Student: The target is a methyl-accepting chemotaxis protein from Pseudomonas: MDRASHTVKNLTSQADEVVLSSRELAKSSLRIQSIVQMIQQIAGQTNLLALNAAIEAARAGEMGRGFAVVADEVRQLAQKTSQNASEIGTDIDRLAEEIRKVAQHIEHQSSEVGTLNGLLAELEGSSALTAGTSQRTRELADTLVGLTQ

The starting design is a 71-residue minibinder: PSEGGLEGSMERSRRRIRRKLKAIIENHERILRLLKRLEEFAGDSELGREIRRQMRKVRELREKVKEARRS

Co-folded model of the target and the binder:
Amino acid sequence: MDRASHTVKNLTSQADEVVLSSRELAKSSLRIQSIVQMIQQIAGQTNLLALNAAIEAARAGEMGRGFAVVADEVRQLAQKTSQNASEIGTDIDRLAEEIRKVAQHIEHQSSEVGTLNGLLAELEGSSALTAGTSQRTRELADTLVGLTQ
Amino acid sequence: PSEGGLEGSMERSRRRIRRKLKAIIENHERILRLLKRLEEFAGDSELGREIRRQMRKVRELREKVKEARRS
Repeated sequence: MDRASHTVKNLTSQADEVVLSSRELAKSSLRIQSIVQMIQQIAGQTNLLALNAAIEAARAGEMGRGFAVVADEVRQLAQKTSQNASEIGTDIDRLAEEIRKVAQHIEHQSSEVGTLNGLLAELEGSSALTAGTSQRTRELADTLVGLTQ
Repeated sequence: PSEGGLEGSMERSRRRIRRKLKAIIENHERILRLLKRLEEFAGDSELGREIRRQMRKVRELREKVKEARRS
């Protein structure tokens, strides 16, 4: 009885911790998704600005060579940054699916805990009834013994 | 399957995301250094003003990415 009751309490505590942890992870995932969008927007703007800088460098001829090299490096880094952001988007989608699976497992566990709580309540009632019957039987026996004085 | 298996997979995904966020921070730092050189070269021109505006946007985003990586 006491061990089963402790196990049910531990399972409930563990489920609560996982729910809280999953909620925080879901919040972080949404925040990262928003940031991924901003990274891609800024990378696109940086890429276009670098293209404009490369055009101005070409118009400057020999004087623009160093400028053109730097502009091209900016463009390449912006493109790589956009690629990295896209990969993070994929990783976030995977994480969101894993969070959903955890939520499903917790819902199933909560249902099983509810069933166990119901069974424990029935067992406690049965134990109390058995104890009461045993006490009444002892009281009757004592009364009967007293009548033989 | 146990919760340990799902938590292990989630932790691997988080580490991968954090690595890629670190790479983006490093790229933003490189972009800022290069934009600074472009700004100095472009001088007080419309292009130079545009570069300066973009540097502010990249700096602000870099800080947001750093904050997201820590969480």

Where do they meet?

Tutor: The complexes are computed models, so every structure and binding outcome here is a prediction, not a measurement. The binder lays two helices along the target's helices. Its first helix runs from target His105 past Glu98, Asp91 and Thr81 to Phe67, also reaching Leu25 and Ile32. Its second returns along target Leu49, Ile42 and Met38. The site is a long hydrophobic strip interspersed with polar and charged side chains.

Student: Is the binder mutant p.Ser9Glu an improvement over the starting design?

Tutor: Yes, a predicted improvement, and it becomes the running best. Binder Ser9, in the first helix, hydrogen-bonds to target Glu98, whereas Glu9 puts a negative charge beside that acid, which hardly explains a gain. The benefit may lie nearby: binder Met10 now reaches target Ile99 and Val102, and binder Ser13 meets target Leu95.

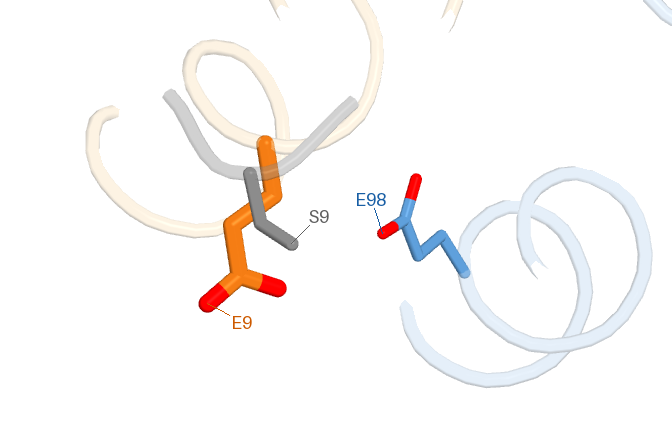
Close-up of p.Ser9Glu, with the old side chain gray, the new one orange and target Glu98 blue. Here and below, any dashes link polar atoms that lie close in one sampled model; the text goes by what most predictions agree on, which may be fewer bonds.

Student: Is p.Glu3Asp with p.Gln54Ile likely to make the binder stickier?

Tutor: No, it is predicted to be far less sticky. The shorter Asp3 loses contact with target His105. In the second helix, Ile54 still touches target Leu49 but gives up glutamine's contact with Gln45 and hydrogen bond to Thr46, a bond its hydrocarbon side chain cannot make. Either mutation could be responsible.

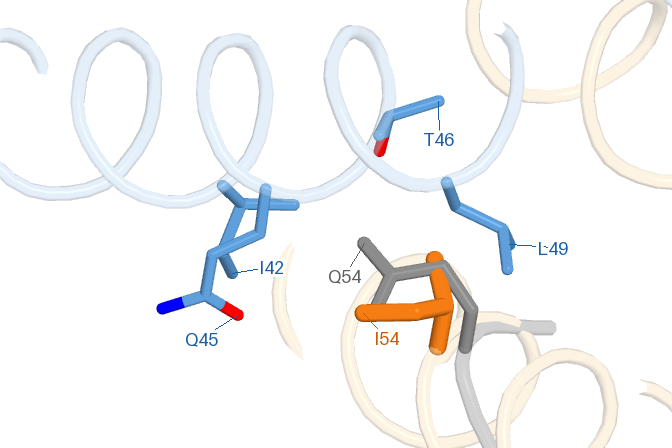
Close-up of p.Gln54Ile with target Ile42, Gln45, Thr46 and Leu49.

Student: Is it true that p.Glu3Ser with p.Arg16Tyr would leave binding unaffected?

Tutor: No, predicted binding drops. Ser3 lets go of target His105 and only grazes Gln14 and Val18. Tyr16, in the first helix, rests against target Asp91 but lacks the charge for arginine's salt bridge. New hydrogen bonds elsewhere apparently fail to compensate.

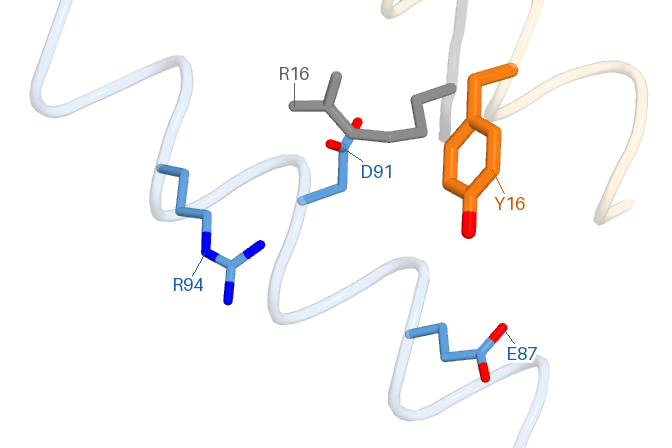
Close-up of p.Arg16Tyr with target Glu87, Asp91 and Arg94.

Student: Should I expect p.Lys64Arg to leave binding intact, or change it?

Tutor: Expect it to stay intact. Late in the second helix, either positive side chain only brushes target Ile35 and Met38, so there is probably little to disturb. The running best keeps lysine.

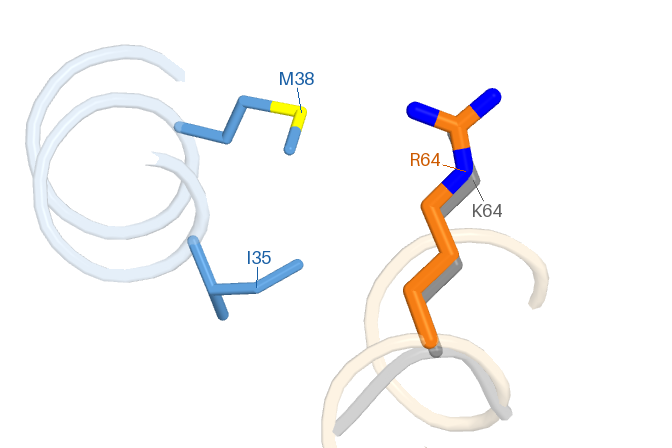
Close-up of p.Lys64Arg with target Ile35 and Met38.

Student: Does p.Glu9Asp with p.Asn27Glu undermine what the running best does well?

Tutor: No, it builds on it: predicted binding improves, and both mutations carry forward. Asp9 now packs against target Glu98, despite their like charges. Midway along the first helix, Glu27 keeps asparagine's hydrogen bond to target Thr81, adds one to Asn84 and leans on Leu77. Its longer reach may suit this polar patch, but the credit cannot be divided between the mutations.

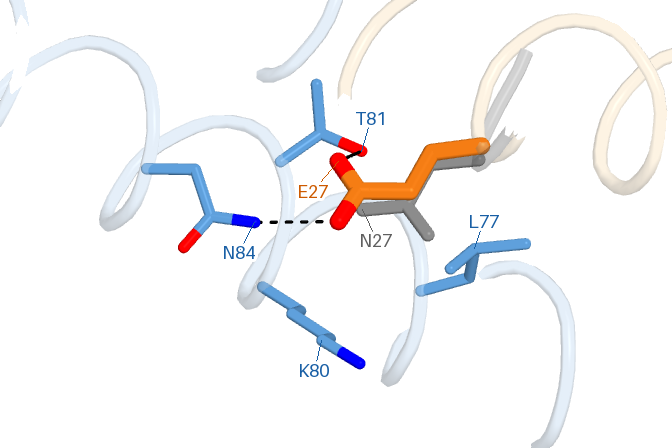
Close-up of p.Asn27Glu with target Leu77, Lys80, Thr81 and Asn84.

Student: Would p.Ile17His be a step backward?

Tutor: Yes, modelled binding worsens sharply. Binder Ile17, in the first helix, nestles among target Ile32, Asp91, Ile92 and Leu95. Histidine loses Ile32 and Leu95, suggesting that a polar ring fits this largely greasy patch poorly.

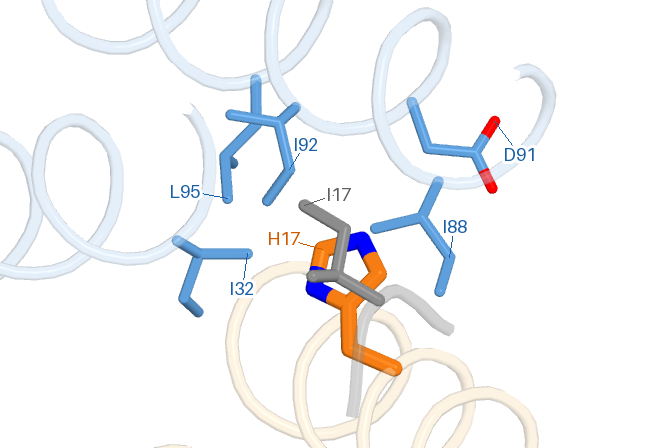
Close-up of p.Ile17His with target Ile32, Ile88, Asp91, Ile92 and Leu95.

Student: Is p.Met10Leu with p.Lys20Leu an improvement over the running best?

Tutor: No, it is a large predicted step backward. Both sit in the first helix. Flexible Met10 spans target Leu25, Leu95, Glu98, Ile99 and Val102, while the shorter leucine keeps only Leu95 and Glu98. Leu20 still meets target Ile88 but forfeits the salt bridge to Asp91. Lost reach and lost charge could both matter.

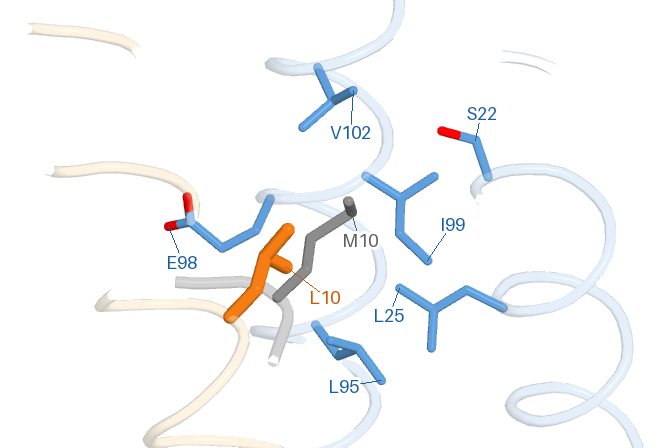
Close-up of p.Met10Leu with target Leu25, Leu95, Glu98, Ile99 and Val102.

Student: Is p.Leu34Ala with p.Lys64Arg likely to make the binder stickier?

Tutor: No, predicted binding is about unchanged, so neither is kept. Late in the first helix, Leu34 covers target Val70, Glu73 and Val74, while alanine touches only Glu73. A new salt bridge from binder Arg37 to target Glu73 may offset that loss. Arg64 contacts target Met38 as lysine does.

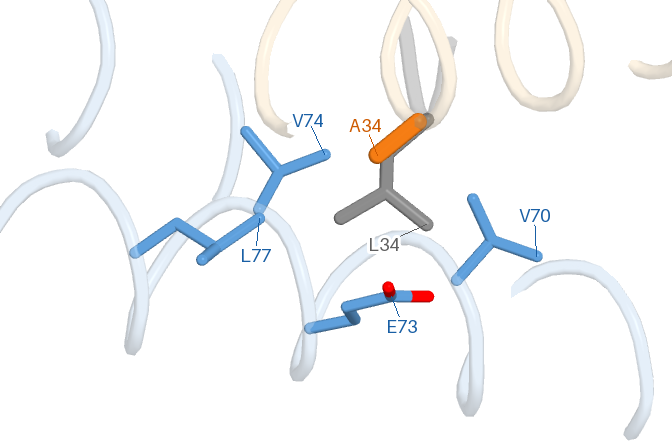
Close-up of p.Leu34Ala with target Val70, Glu73, Val74 and Leu77.

Student: Is it true that p.Lys57Glu would leave binding unaffected?

Tutor: Yes, essentially unaffected in the prediction, and Lys57 stays. At this second-helix position, both side chains lie against target Ile42 and hydrogen-bond to Gln45. Glutamine's amide can donate or accept a hydrogen bond, which may explain why reversing the charge is tolerated.

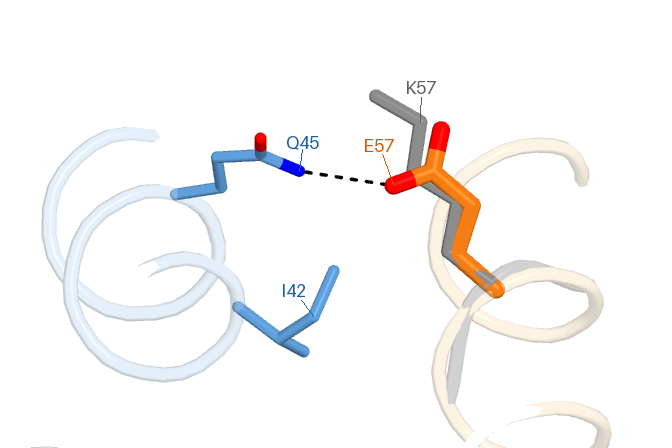
Close-up of p.Lys57Glu with target Ile42 and Gln45.

Student: Should I expect p.Leu34His with p.Val58Arg to leave binding intact, or change it?

Tutor: Expect a change, much for the worse. His34 retains leucine's contacts with target Val70, Glu73 and Val74. In the second helix, Val58 scarcely reaches target Ile42 and Thr46, while arginine presses on both and hydrogen-bonds to Thr46. Those contacts don't explain the decline. Burying polar groups may be costly, and distant contacts with target Val18, Glu98 and Lys101 are lost.

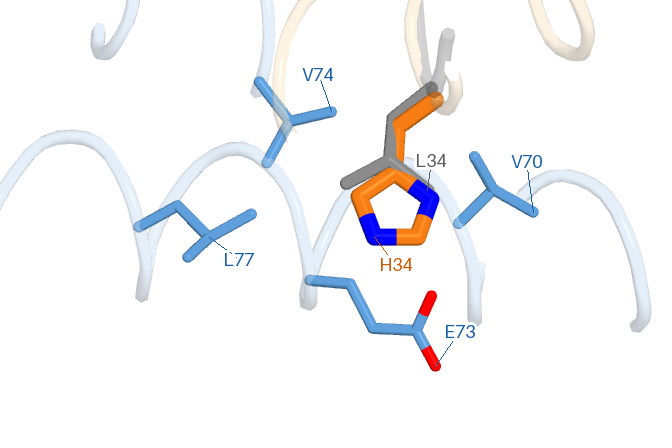
Close-up of p.Leu34His with target Val70, Glu73, Val74 and Leu77.

Student: Does p.Arg37Lys undermine the running best?

Tutor: No, it is predicted to keep pace, though it isn't adopted. Near the end of the first helix, both residues rest on target Val70, presumably through the hydrocarbon stretch that each offers.

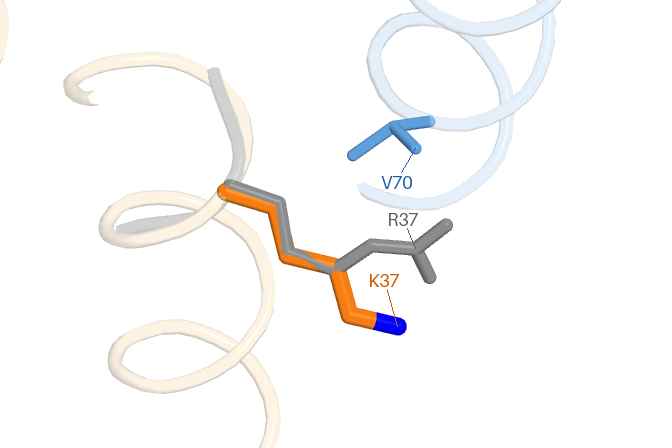
Close-up of p.Arg37Lys with target Val70.

Student: Would p.Glu7Asp be a step backward?

Tutor: Yes, computed binding worsens. Early in the first helix, Glu7 reaches target Val18, whereas aspartate makes no lasting contact. Since the charge is the same, the missing methylene group is the likely cause.

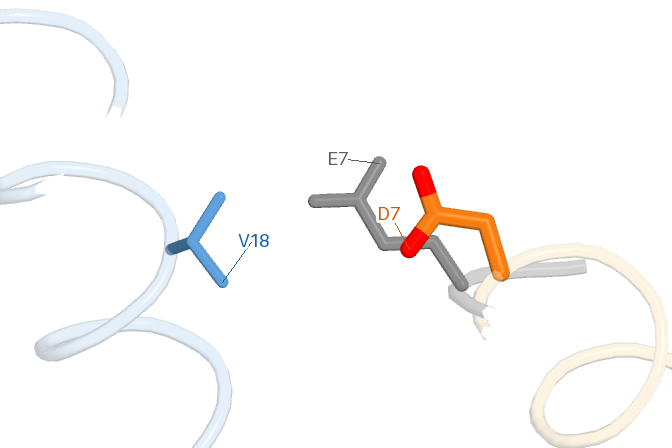
Close-up of p.Glu7Asp with target Val18.

Student: Is p.Phe41Leu an improvement over the running best?

Tutor: No, the prediction is a big step backward. Binder Phe41, at the far end of the first helix, contacts target Met63 and Phe67. Leucine keeps only Phe67. The broad aromatic ring probably covers this patch in a way that a smaller aliphatic group cannot.

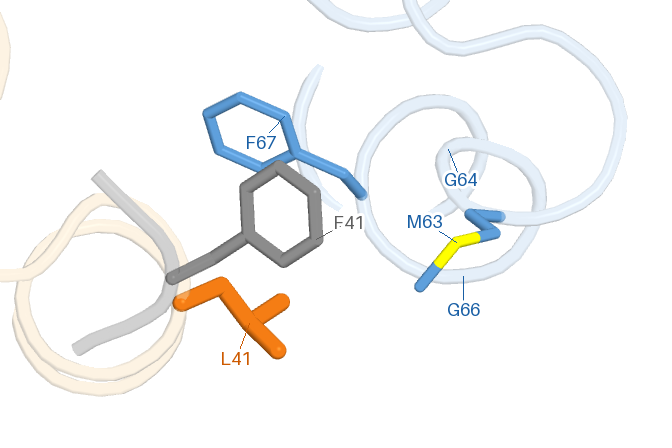
Close-up of p.Phe41Leu with target Met63, Gly64, Gly66 and Phe67.

Student: Is p.Ile17Phe likely to make the binder stickier?

Tutor: No, it is expected to be much less sticky. Phenylalanine touches the same target residues as isoleucine, but binder Leu6, Glu7 and Asp9 lose their packing against target Lys101, Val18 and Glu98, respectively. The bulky ring may shift the start of the helix, so hydrophobicity alone seems insufficient.

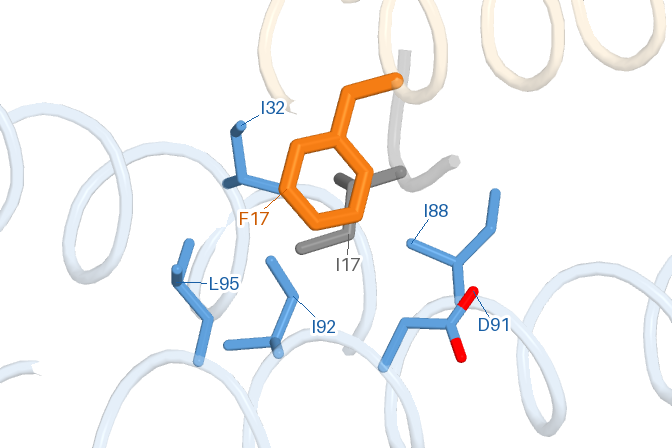
Close-up of p.Ile17Phe with target Ile32, Ile88, Asp91, Ile92 and Leu95.

Student: Is it true that p.Ile17Tyr would leave binding unaffected?

Tutor: No, predicted binding drops steeply. Of isoleucine's partners, tyrosine retains only target Ile32, and the same contacts at the start of the helix disappear. Together with histidine and phenylalanine, this suggests that the patch accommodates a compact, branched side chain better than a ring.

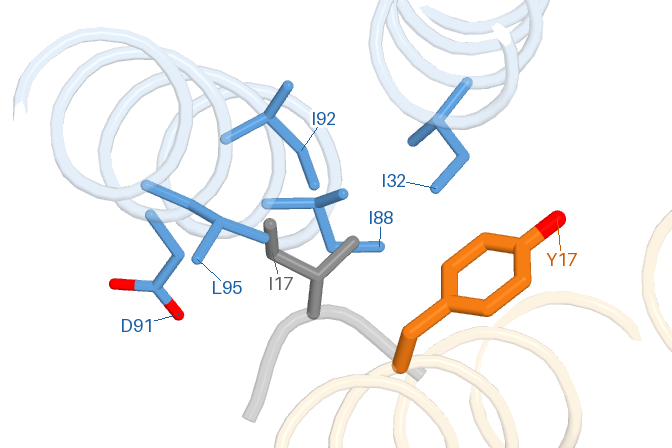
Close-up of p.Ile17Tyr with target Ile32, Ile88, Asp91, Ile92 and Leu95.

Student: Should I expect p.Arg16His with p.Lys20His to leave binding intact, or change it?

Tutor: Expect a large change for the worse. Binder Arg16 and Lys20, a helical turn apart, both form salt bridges with target Asp91. His16 merely skims that acid, and His20 lies against target Glu87 and Ile88. Histidine is shorter and mostly neutral, so lost charge pairing is a plausible cause.

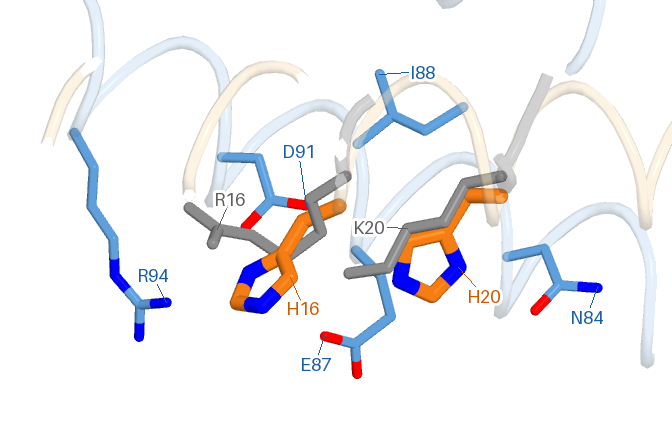
Close-up of p.Arg16His and p.Lys20His with target Glu87, Ile88, Asp91 and Arg94.

Student: Does p.Leu34Ala with p.Val58Tyr undermine the running best?

Tutor: No, it keeps pace in the models, and neither is carried forward. Ala34 again loses target Val70 and Val74 while binder Arg37 pairs with target Glu73. Tyr58 settles against target Ile42 and hydrogen-bonds to Thr46, where valine makes little contact. Gains and losses may cancel.

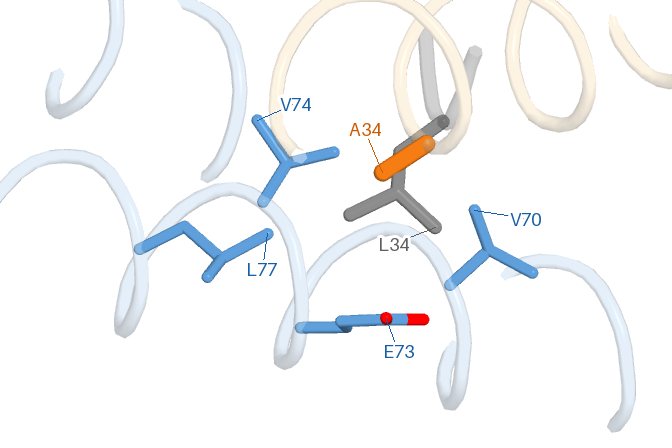
Close-up of p.Leu34Ala with target Val70, Glu73, Val74 and Leu77.

Student: Would p.Ile24Leu be a step backward?

Tutor: Yes, predicted binding weakens. In the middle of the first helix, Ile24 fits against target Ile39, Thr81 and Asn84, and leucine trades these for Ile88. The two side chains are isomers, so the position of the branch appears to matter.

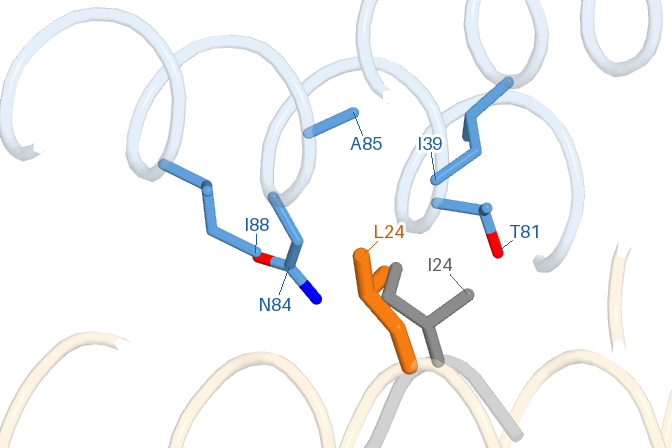
Close-up of p.Ile24Leu with target Ile39, Thr81, Asn84, Ala85 and Ile88.

Student: Is p.Asp9Arg an improvement over the running best?

Tutor: No, it is a predicted step backward. Arg9 turns the like-charge encounter with target Glu98 into a salt bridge, but approaches the target's positive Lys101. Binder Ser13 also loses its hydrogen bond to Glu98, and binder Ile17 parts from target Leu95. These costs may outweigh the new bridge.

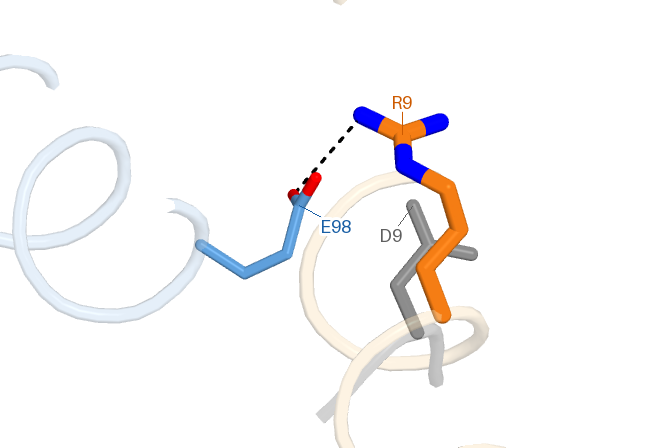
Close-up of p.Asp9Arg with target Glu98.

Student: Which design comes out best overall?

Tutor: The one carrying p.Ser9Asp and p.Asn27Glu relative to the start. It is predicted to bind far better than the starting design, and its interface is modelled with confidence: PSEGGLEGDMERSRRRIRRKLKAIIEEHERILRLLKRLEEFAGDSELGREIRRQMRKVRELREKVKEARRS

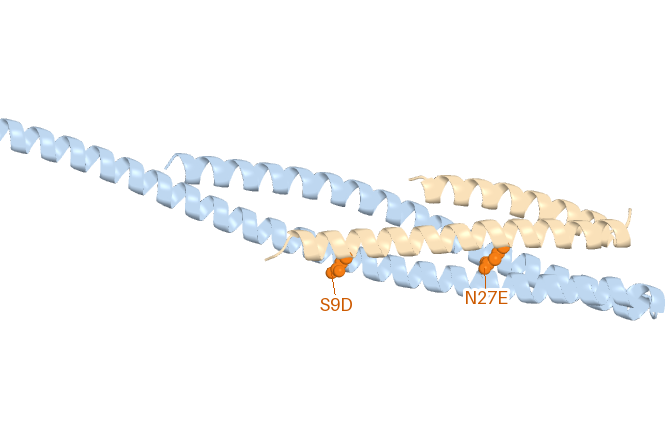
The whole final complex, with the target pale blue, the binder pale orange and the changed side chains, Asp9 and Glu27, as orange spheres.

Student: What does this target want from a binder?

Tutor: The predictions favor closely fitted hydrophobic side chains along the first helix. The clearest cases are binder Ile17 against target Ile32, Ile92 and Leu95, binder Ile24 against target Ile39, and binder Phe41 against target Met63 and Phe67. They also favor an acid at binder position 9, and glutamate's length at 7.

Other preferences rest on paired mutations and are less certain. These are binder Met10 for its reach, Arg16 and Lys20 for pairing with target Asp91, binder Glu3 beside target His105, and hydrogen bonds from binder Glu27 to target Thr81 and Asn84 and from binder Gln54 to target Thr46.

Binder positions 37, 57 and 64 tolerate the replacements tried, as does 34 with alanine. The predictions argue against rings at 17, leucine at 24 or 41, aspartate at 7, arginine at 9, His34 combined with Arg58, and removing the positive charges that face target Asp91.